# Tuning a minibinder against a rubrerythrin-domain protein

The target is a rubrerythrin diiron-binding domain-containing protein from Nitrospinota.

Target sequence: MRKEKLEMLKGNMSPPRASFQCVDAMEISLCIEKEGLFFYESAGKKVQNPKVREMFSRLAGEEREHIQILKEKSQFLQPVIVNRSRPKERLERFMVEELEGKIFPSLNDSAMKNIKSDKQALELGIDSEKRSIAMLQELLEKEKKLDVKAIFSHLMVEEKKHLALLEDLKKQL

Starting binder: QSEIYREGKAALERAKASPDPKREFKRLLEYLLKNADARIYWDFMFLIRRAMREILGGGDDDDYSLEADD

Modelled complex:
């Protein structure tokens, strides 16, 4: 029996959705940040109120900064993570089925095309941040790996900050 | 949180010098998970993975994984 097959038979739990590697968590975070960046940039071009436009520009800037930090941190990990013990199929399925286009409206989403007011744009952002936080909370509740927890916890704090800023701005309108 | 950061740095150095660094790194991350802002926890996660690489060398990503107790 090959060593890899023997190690699988030693009772490593089959991890349907529950077990991401550190690099998988980085990729998930990056996807969420990129979708947020696209949303705030695109919606920012459609809003009229200068305070709303400035807020969306700020949030787009924060998403862009966090994307850069994630890319730098991933490069830092690469010499540590030389071997990937599991195939990427689990991550790729999660991305397609649960993540891509499910948190923030995509380019082709009718909600994005049909933004007709600043309040409507704000609601789309608020709802998107709520969906992000809810997904991260679910992932965190089941996660035992301390490095994966660190990545998702950090992202969730940033998304909660964005939600609070958007809700406060909405109240002022 | 600056006190937690300073205590964490000292604990990291003690863990690196300990007879069982992996166990001490896990204890530190569990402490930070409970007590630190998420940014401090995140920073220490990367510091600990670098320290583990220096001690353990290369290997599988799962060899660097530290799991929380229930």
């Amino acid at each position: 029996m090959r060593k890899e097959k023997l190690e699988m038979l030693k009772g490593n739990m089959s991890p349907p959705r529950a077990s991401f590697q550190c690099v998988d968590a980085m990729e998930i975070s990056l996807c969420i940040e990129k979708e947020g960046l696209f949303f705030y940039e695109s919606a920012g071009k459609k809003v009229q109120n200068p305070k709303v436009r400035e807020m969306f520009s700020r949030l787009a800037g924060e998403e862009r900064e966090h994307i850069q930090i994630l890319k730098e941190k991933s490069q830092f990990l690469q010499p540590v993570i030389v071997n990937r013990s599991r195939p990427k199929e689990r991550l790729e399925r999660f991305m397609v089925e649960e993540l891509e286009g499910k948190i923030f409206p995509s380019l082709n989403d009718s909600a994005m095309k049909n933004i007709k007011s600043d309040k409507q744009a704000l609601e789309l952002g608020i709802d998107s941040e709520k969906r992000s936080i809810a997904m991260l909370q679910e992932l965190l509740e089941k996660e035992k790996k301390l490095d994966v927890k660190a990545i998702f916890s950090h992202l969730m704090v940033e998304e909660k900050k964005h939600l609070a800023l958007l809700e406060d701005l909405k109240k002022q309108l | 949180q600056s006190e937690i950061y300073r205590e964490g740095k000292a604990a990291l150095e003690r863990a690196k010098a300990s007879p069982d660094p992996k166990r001490e790194f896990k204890r530190l991350l569990e402490y930070l998970l409970k007590n630190a802002d998420a940014r401090i926890y995140w920073d220490f996660m990367f510091l600990i993975r670098r320290a583990m690489r220096e001690i353990l060398g290369g290997g599988d990503d799962d060899d660097y994984s530290l799991e929380a107790d229930d």

Every structure and effect on binding described here is computed, not measured in an experiment.

Mutant 1. The first replacement is binder tyrosine 41 to lysine. The tyrosine rests against target Lys149 and Ala150 and hydrogen bonds to the backbone of Leu146. The change is predicted to be very harmful. Lys41 trades those contacts for a hydrogen bond to target Ser153, and a flexible, charged chain probably covers this patch less well than a ring.

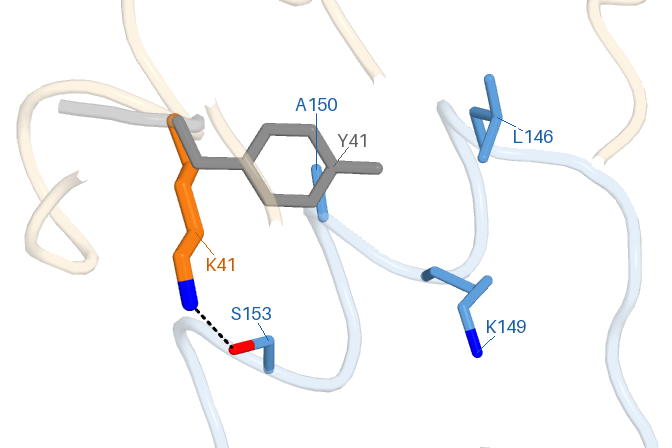
Tyrosine 41 to lysine near target Leu146, Lys149, Ala150 and Ser153, with the old side chain gray, the new one orange and the target blue. These views use one predicted model apiece and draw its polar contacts as dashes; some don't hold up in repeat predictions, and the text doesn't count them.

Mutant 2. Four binder positions change: methionine 45 to lysine, arginine 49 to glutamate, arginine 50 to tyrosine and leucine 66 to isoleucine. On the target, Met45 touches Asp147, Ala150 and Ile151, Arg49 forms a salt bridge with Asp147, Arg50 meets Phe76, and Leu66 pairs backbones with Leu146. Together they are predicted to be severely harmful, and no reliable bound arrangement emerges. Burying a lysine and facing Asp147 with another acid are both plausible causes.

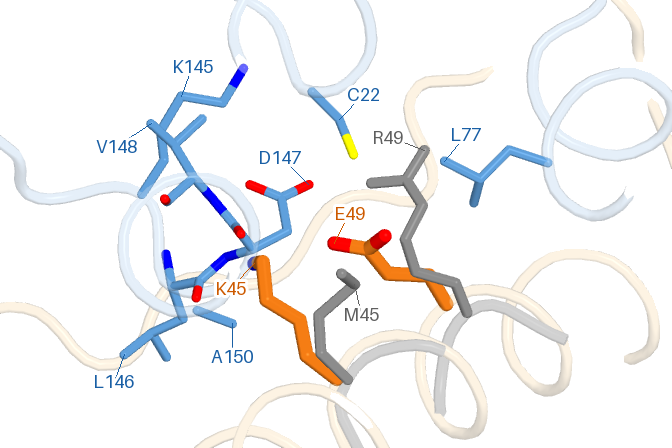
Arginine 49 to glutamate and methionine 45 to lysine, overlaid on the baseline pose near target Cys22, Leu77, Asp147 and Ala150.

Mutant 3. In the binder's tail, where its backbone hydrogen bonds to target Leu146, leucine 66 changes to phenylalanine. This is predicted to be harmful. Phe66 keeps the bond and adds packing against Leu146, while binder Glu30 and Glu67 lose target contacts. The larger ring may displace its neighbors.

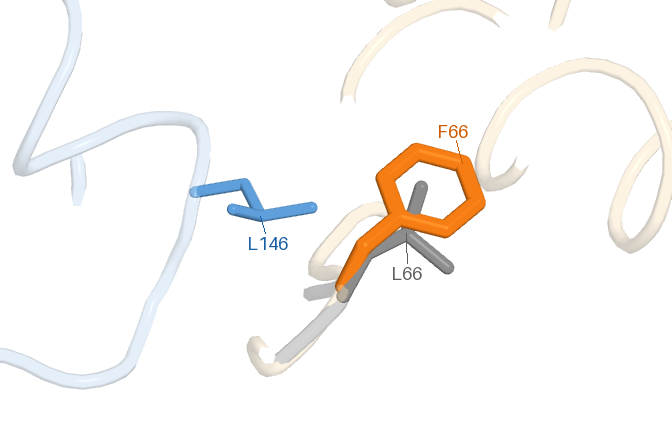
Leucine 66 to phenylalanine beside target Leu146.

Mutant 4. Binder lysine 26 to isoleucine comes with phenylalanine 46 to alanine. Lys26 only grazes target Leu146, whereas Phe46 lies against target Met26 and Lys73. The pair is predicted to be harmful. The binder shifts, with Ile26 reaching target Leu146, Lys149 and Ala150, and Ala46 making no lasting contact. The new packing may not make up for the missing ring.

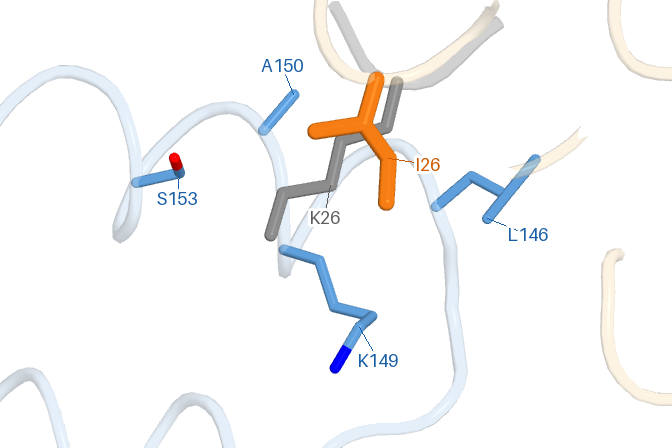
Lysine 26 to isoleucine, with the old binder overlaid on the new pose, near target Leu146, Lys149, Ala150 and Ser153.

Mutant 5. The binder replacements are lysine 26 to leucine, leucine 29 to lysine, arginine 50 to asparagine and aspartate 70 to glutamate. Lys26 brushes target Leu146 and Leu29 packs against it, while Arg50 touches target Phe76 and Asp70 pairs with target Lys144. The prediction is a very harmful result. Asn50 and Glu70 keep their partners, Leu26 has none, and Lys29 forms a salt bridge with target Asp147. Lost nonpolar cover on Leu146 is one possible cause.

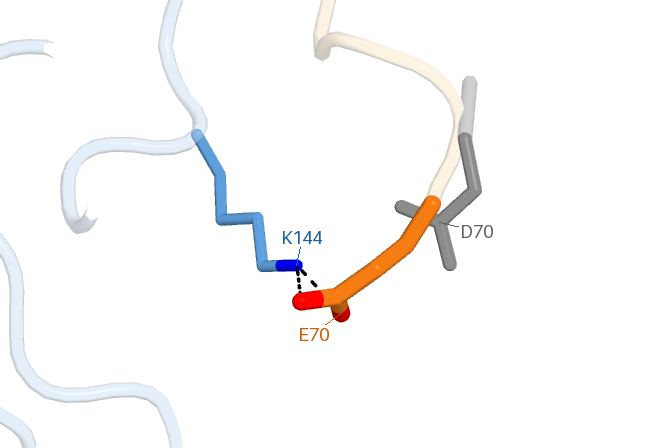
Aspartate 70 to glutamate beside target Lys144.

Mutant 6. Next come binder alanine 38 to valine, tyrosine 41 to asparagine, arginine 50 to methionine and leucine 66 to alanine. On the target, Ala38 sits against Ser153 and Val157, Tyr41 covers Lys149 and Ala150, Arg50 touches Phe76, and Leu66 bonds to Leu146. The set is predicted to be strongly harmful. With no dependable model of the complex, the cause is uncertain, though losing the ring at 41 would echo mutant 1.

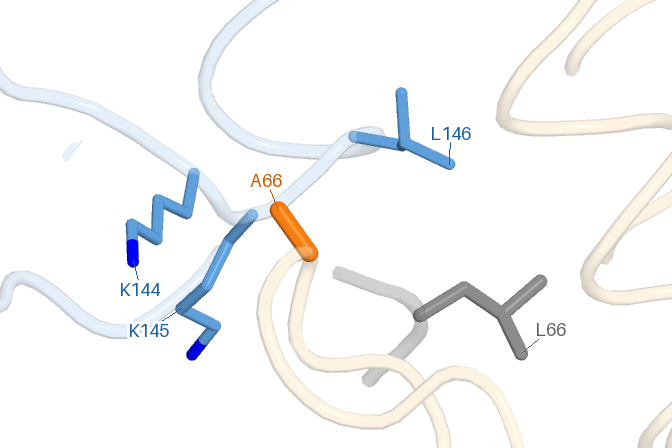
Leucine 66 to alanine, overlaid on the baseline pose near target Lys144, Lys145 and Leu146.

Mutant 7. Binder leucine 29 to histidine is paired with methionine 45 to lysine. Leu29 contacts target Leu146, and Met45 nestles among target Asp147, Ala150 and Ile151. This is predicted to be very harmful, leaving the binder's placement uncertain. Both mutants carrying Lys45 end this way, which suggests the site resists charge, although that replacement is never tested alone.

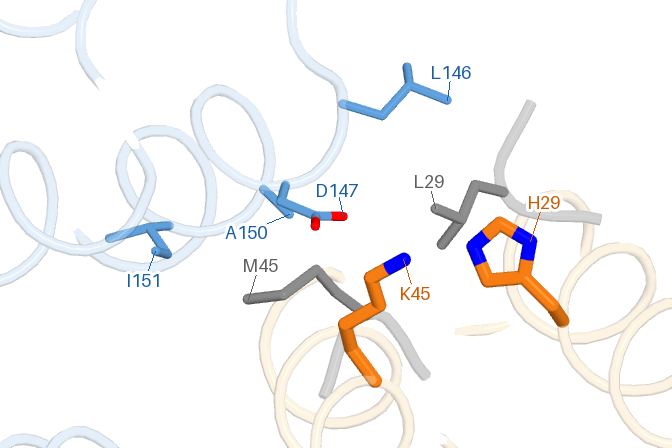
Methionine 45 to lysine and leucine 29 to histidine near target Leu146, Asp147, Ala150 and Ile151.

Mutant 8. A single replacement, binder tryptophan 42 to threonine, removes a side chain spanning target Ile69, Lys73, Ile151 and His154. It is predicted to be harmful. Thr42 hydrogen bonds to the backbone of target Ala150 but gives up the packing. It is probably too small and polar for the space.

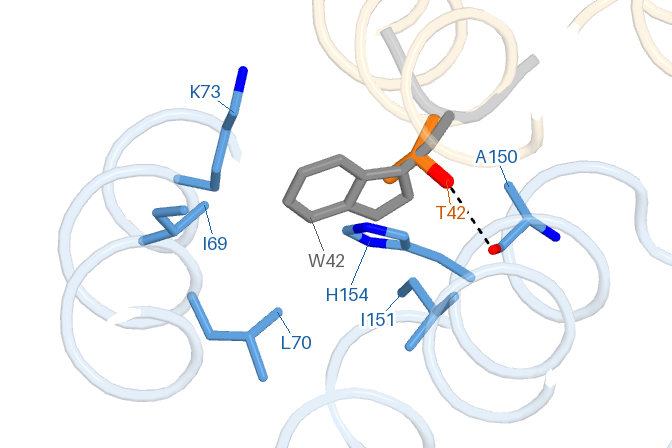
Tryptophan 42 to threonine among target Ile69, Leu70, Lys73, Ala150, Ile151 and His154.

Mutant 9. Binder leucine 47 to arginine alters a third-helix position with no stable target contact. The replacement is predicted to be helpful, and this mutant becomes the baseline. Arg47 also stays clear of the target, and binder Asp60 loses a hydrogen bond to target Ser85, so the contacts do not explain the gain.

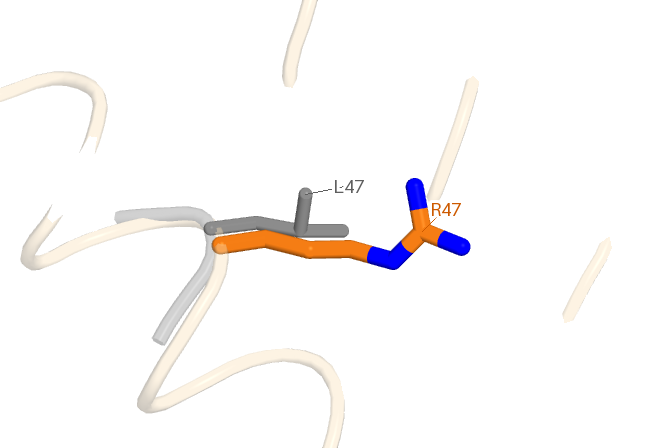
Leucine 47 to arginine, with no target residue near enough to draw.

Mutant 10. The binder takes arginine 39 to glutamate and glycine 58 to proline. In the baseline, Arg39 just brushes target His154, and Gly58 lies in the tail with no regular partner. Predicted to be helpful, both replacements carry forward. Glu39 hydrogen bonds to His154, despite the nearby like charge of target Glu158. Pro58 makes no steady contact but may stiffen the tail, where binder Asp61 and Ser65 gain hydrogen bonds to target Val23 and Asp147, respectively. Either replacement could be responsible.

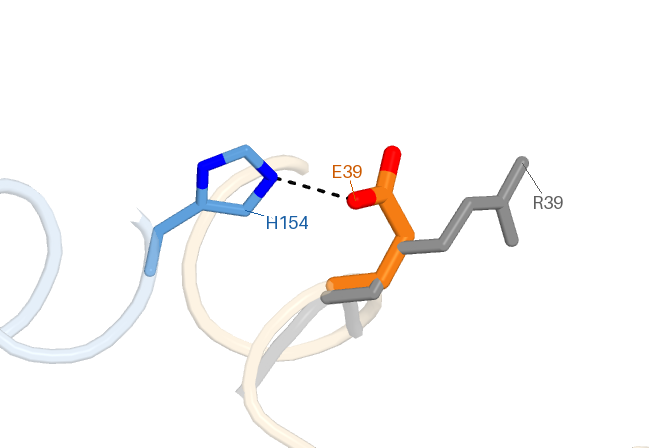
Arginine 39 to glutamate beside target His154.

Mutant 11. Binder leucine 33 to glutamate joins tyrosine 41 to phenylalanine. Both old residues touch target Lys149, and the tyrosine also contacts target Ala150 and bonds to the Leu146 backbone. The pair is predicted to be harmless but no improvement, so the baseline stays. Glu33 adds a salt bridge to Lys149, and Phe41 keeps the packing without the hydrogen bond. The ring seems to matter more than its hydroxyl, though a gain and a loss could be canceling.

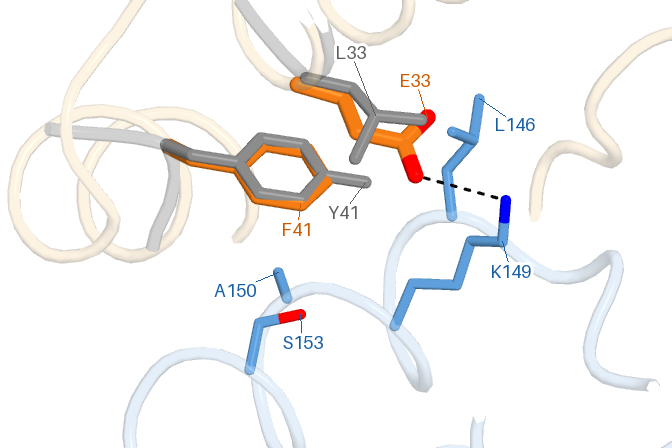
Tyrosine 41 to phenylalanine and leucine 33 to glutamate near target Leu146, Lys149, Ala150 and Ser153.

Mutant 12. Binder glycine 59 to glutamate adds a side chain where the tail skims target Val80 and Asn83. The predicted effect is harmful. Glu59 only grazes Val80, and binder Asp61 and Ser65 lose the hydrogen bonds gained in mutant 10. The tail may need a bend that glycine makes more easily.

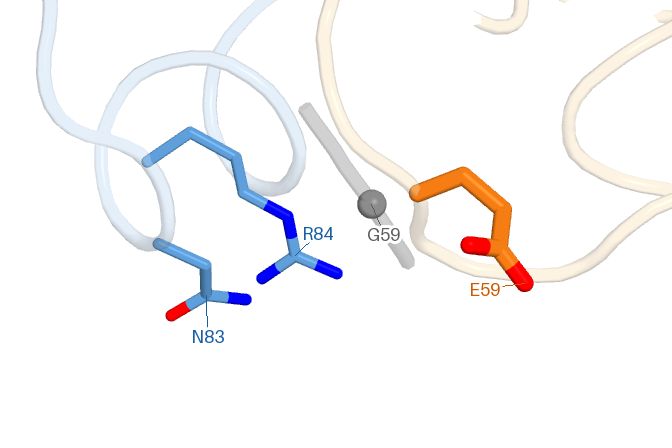
Glycine 59 to glutamate near target Asn83 and Arg84.

Mutant 13. The binder receives lysine 26 to histidine, glutamate 39 to aspartate, aspartate 61 to valine and aspartate 70 to asparagine. On the target, Lys26 brushes Leu146, Glu39 bonds to His154, Asp61 bonds to the backbones of Cys22, Val23 and Asn83, and Asp70 pairs with Lys144. The combination is predicted to be highly harmful. His26 and Asp39 make only glancing contact, Asn70 hydrogen bonds to Lys144, and Val61 loses its hold. Dismantling the Asp61 network is a likely contributor.

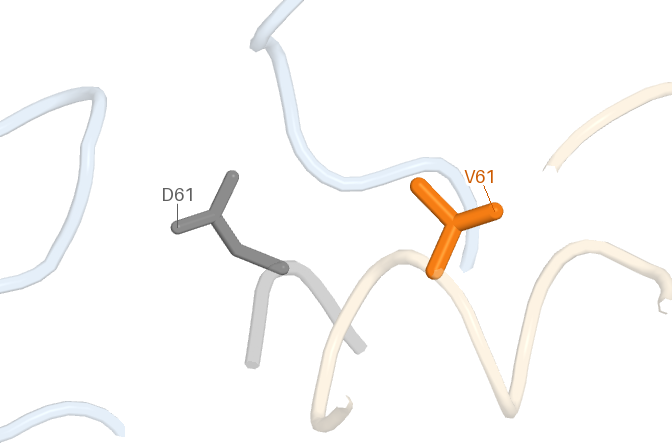
Aspartate 61 to valine, with the old binder overlaid on the new pose and no target residue near enough to draw.

Mutant 14. Binder leucine 33 to glutamate and tyrosine 41 to phenylalanine return, alongside tryptophan 42 to leucine and aspartate 60 to glutamine. Leu33 and Tyr41 flank target Lys149, Trp42 stretches from target Ile69 to His154, and Asp60 contacts target Arg84 and Ser85. This mutant is predicted to be helpful and becomes the baseline. Glu33 and Phe41 behave as before, Leu42 packs against target Ala150, Ile151 and His154, and Gln60 rests on Ser85. Binder Ala38 now reaches His154, while Glu39 loses its bond there. Since the first two replacements were neutral together, the gain probably involves Leu42, Gln60 or both. Leucine may supply the nonpolar packing that threonine could not.

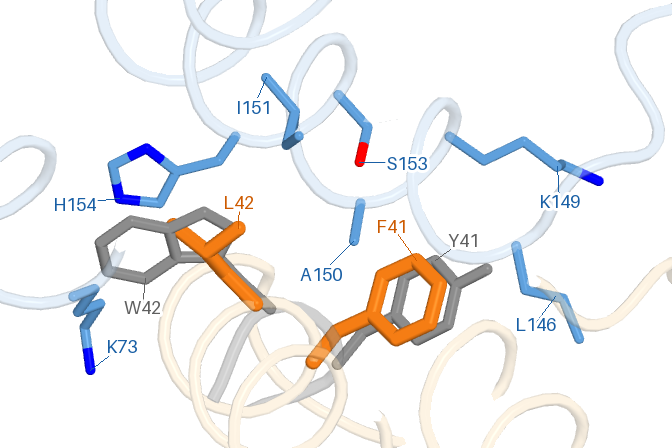
Tryptophan 42 to leucine and tyrosine 41 to phenylalanine near target Lys73, Lys149, Ala150, Ile151 and His154.

Mutant 15. Binder arginine 49 to asparagine shortens a side chain that touches target Cys22 and Leu77 and forms a salt bridge with Asp147. The replacement is predicted to be harmful. Asn49 keeps only Leu77, and binder Gly59 and Asp61 lose hydrogen bonds to the target. Arginine's reach and positive charge probably both count.

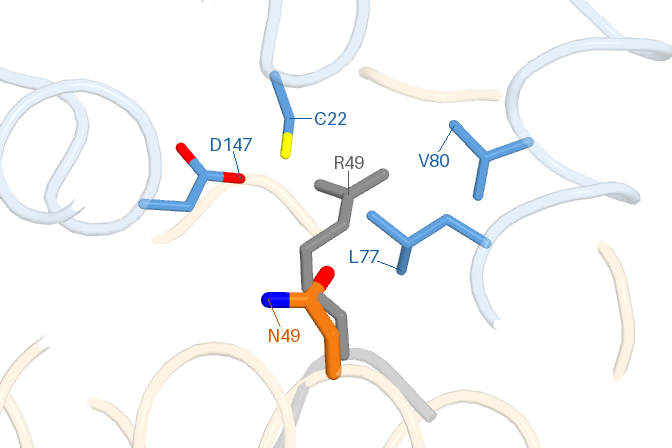
Arginine 49 to asparagine among target Cys22, Leu77, Val80 and Asp147.

Mutant 16. The binder replacements are leucine 29 to histidine, glutamate 39 to leucine, phenylalanine 41 to histidine and phenylalanine 46 to tyrosine. On the target, Leu29 touches Leu146, Glu39 grazes His154, Phe41 covers Lys149 and Ala150, and Phe46 meets Met26, Lys73 and Leu77. Their combined effect is predicted to be very harmful. His29 keeps its partner and Leu39 packs against His154, but His41 loses Lys149 and Tyr46 loses Leu77. Making three nonpolar contacts more polar may be the problem.

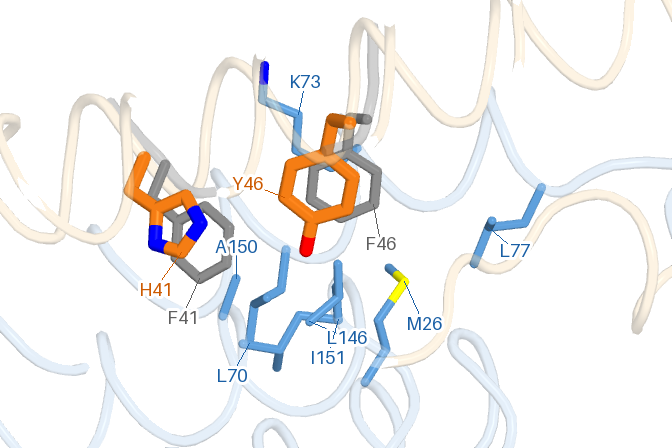
Phenylalanine 46 to tyrosine and phenylalanine 41 to histidine near target Met26, Lys73, Leu77, Leu146 and Ala150.

The best design overall is mutant 14, which carries Glu33, Glu39, Phe41, Leu42, Arg47, Pro58 and Gln60. It is predicted to bind far better than the starting binder, with a confidently modelled interface.

Final binder: QSEIYREGKAALERAKASPDPKREFKRLLEYLEKNADAEIFLDFMFRIRRAMREILGPGQDDDYSLEADD

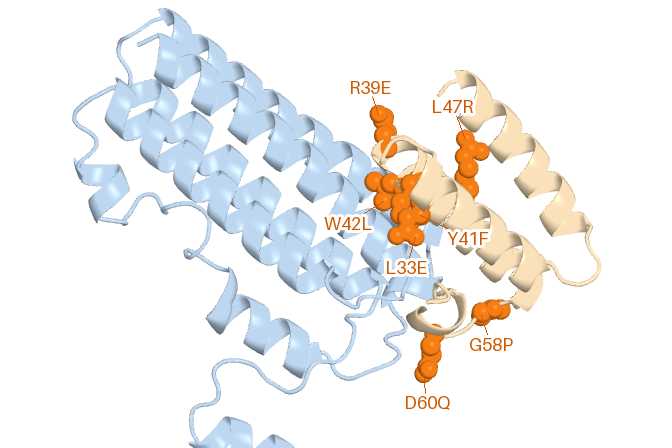
The final complex, with the target pale blue, the binder pale orange and the side chains that differ from the start as orange spheres.

For this target, the predictions favor a nonpolar face on the binder's third helix. That means a phenylalanine or tyrosine ring at 41 over target Lys149 and Ala150, and a sizable nonpolar residue such as leucine at 42 against target Ile151 and His154. They also favor arginine at 49 to pair with target Asp147. Evidence from combined replacements supports keeping binder Met45 against target Ala150 and Ile151, Phe46 against target Met26, Lys73 and Leu77, and Leu29 against target Leu146.

In the binder's tail, the predictions favor glycine at 59, aspartate at 61 to hydrogen bond with the target backbone, and leucine over phenylalanine at 66, where the backbones pair. They argue against adding charge or polarity to the nonpolar face, shortening Arg49, or giving up packing for a lone hydrogen bond.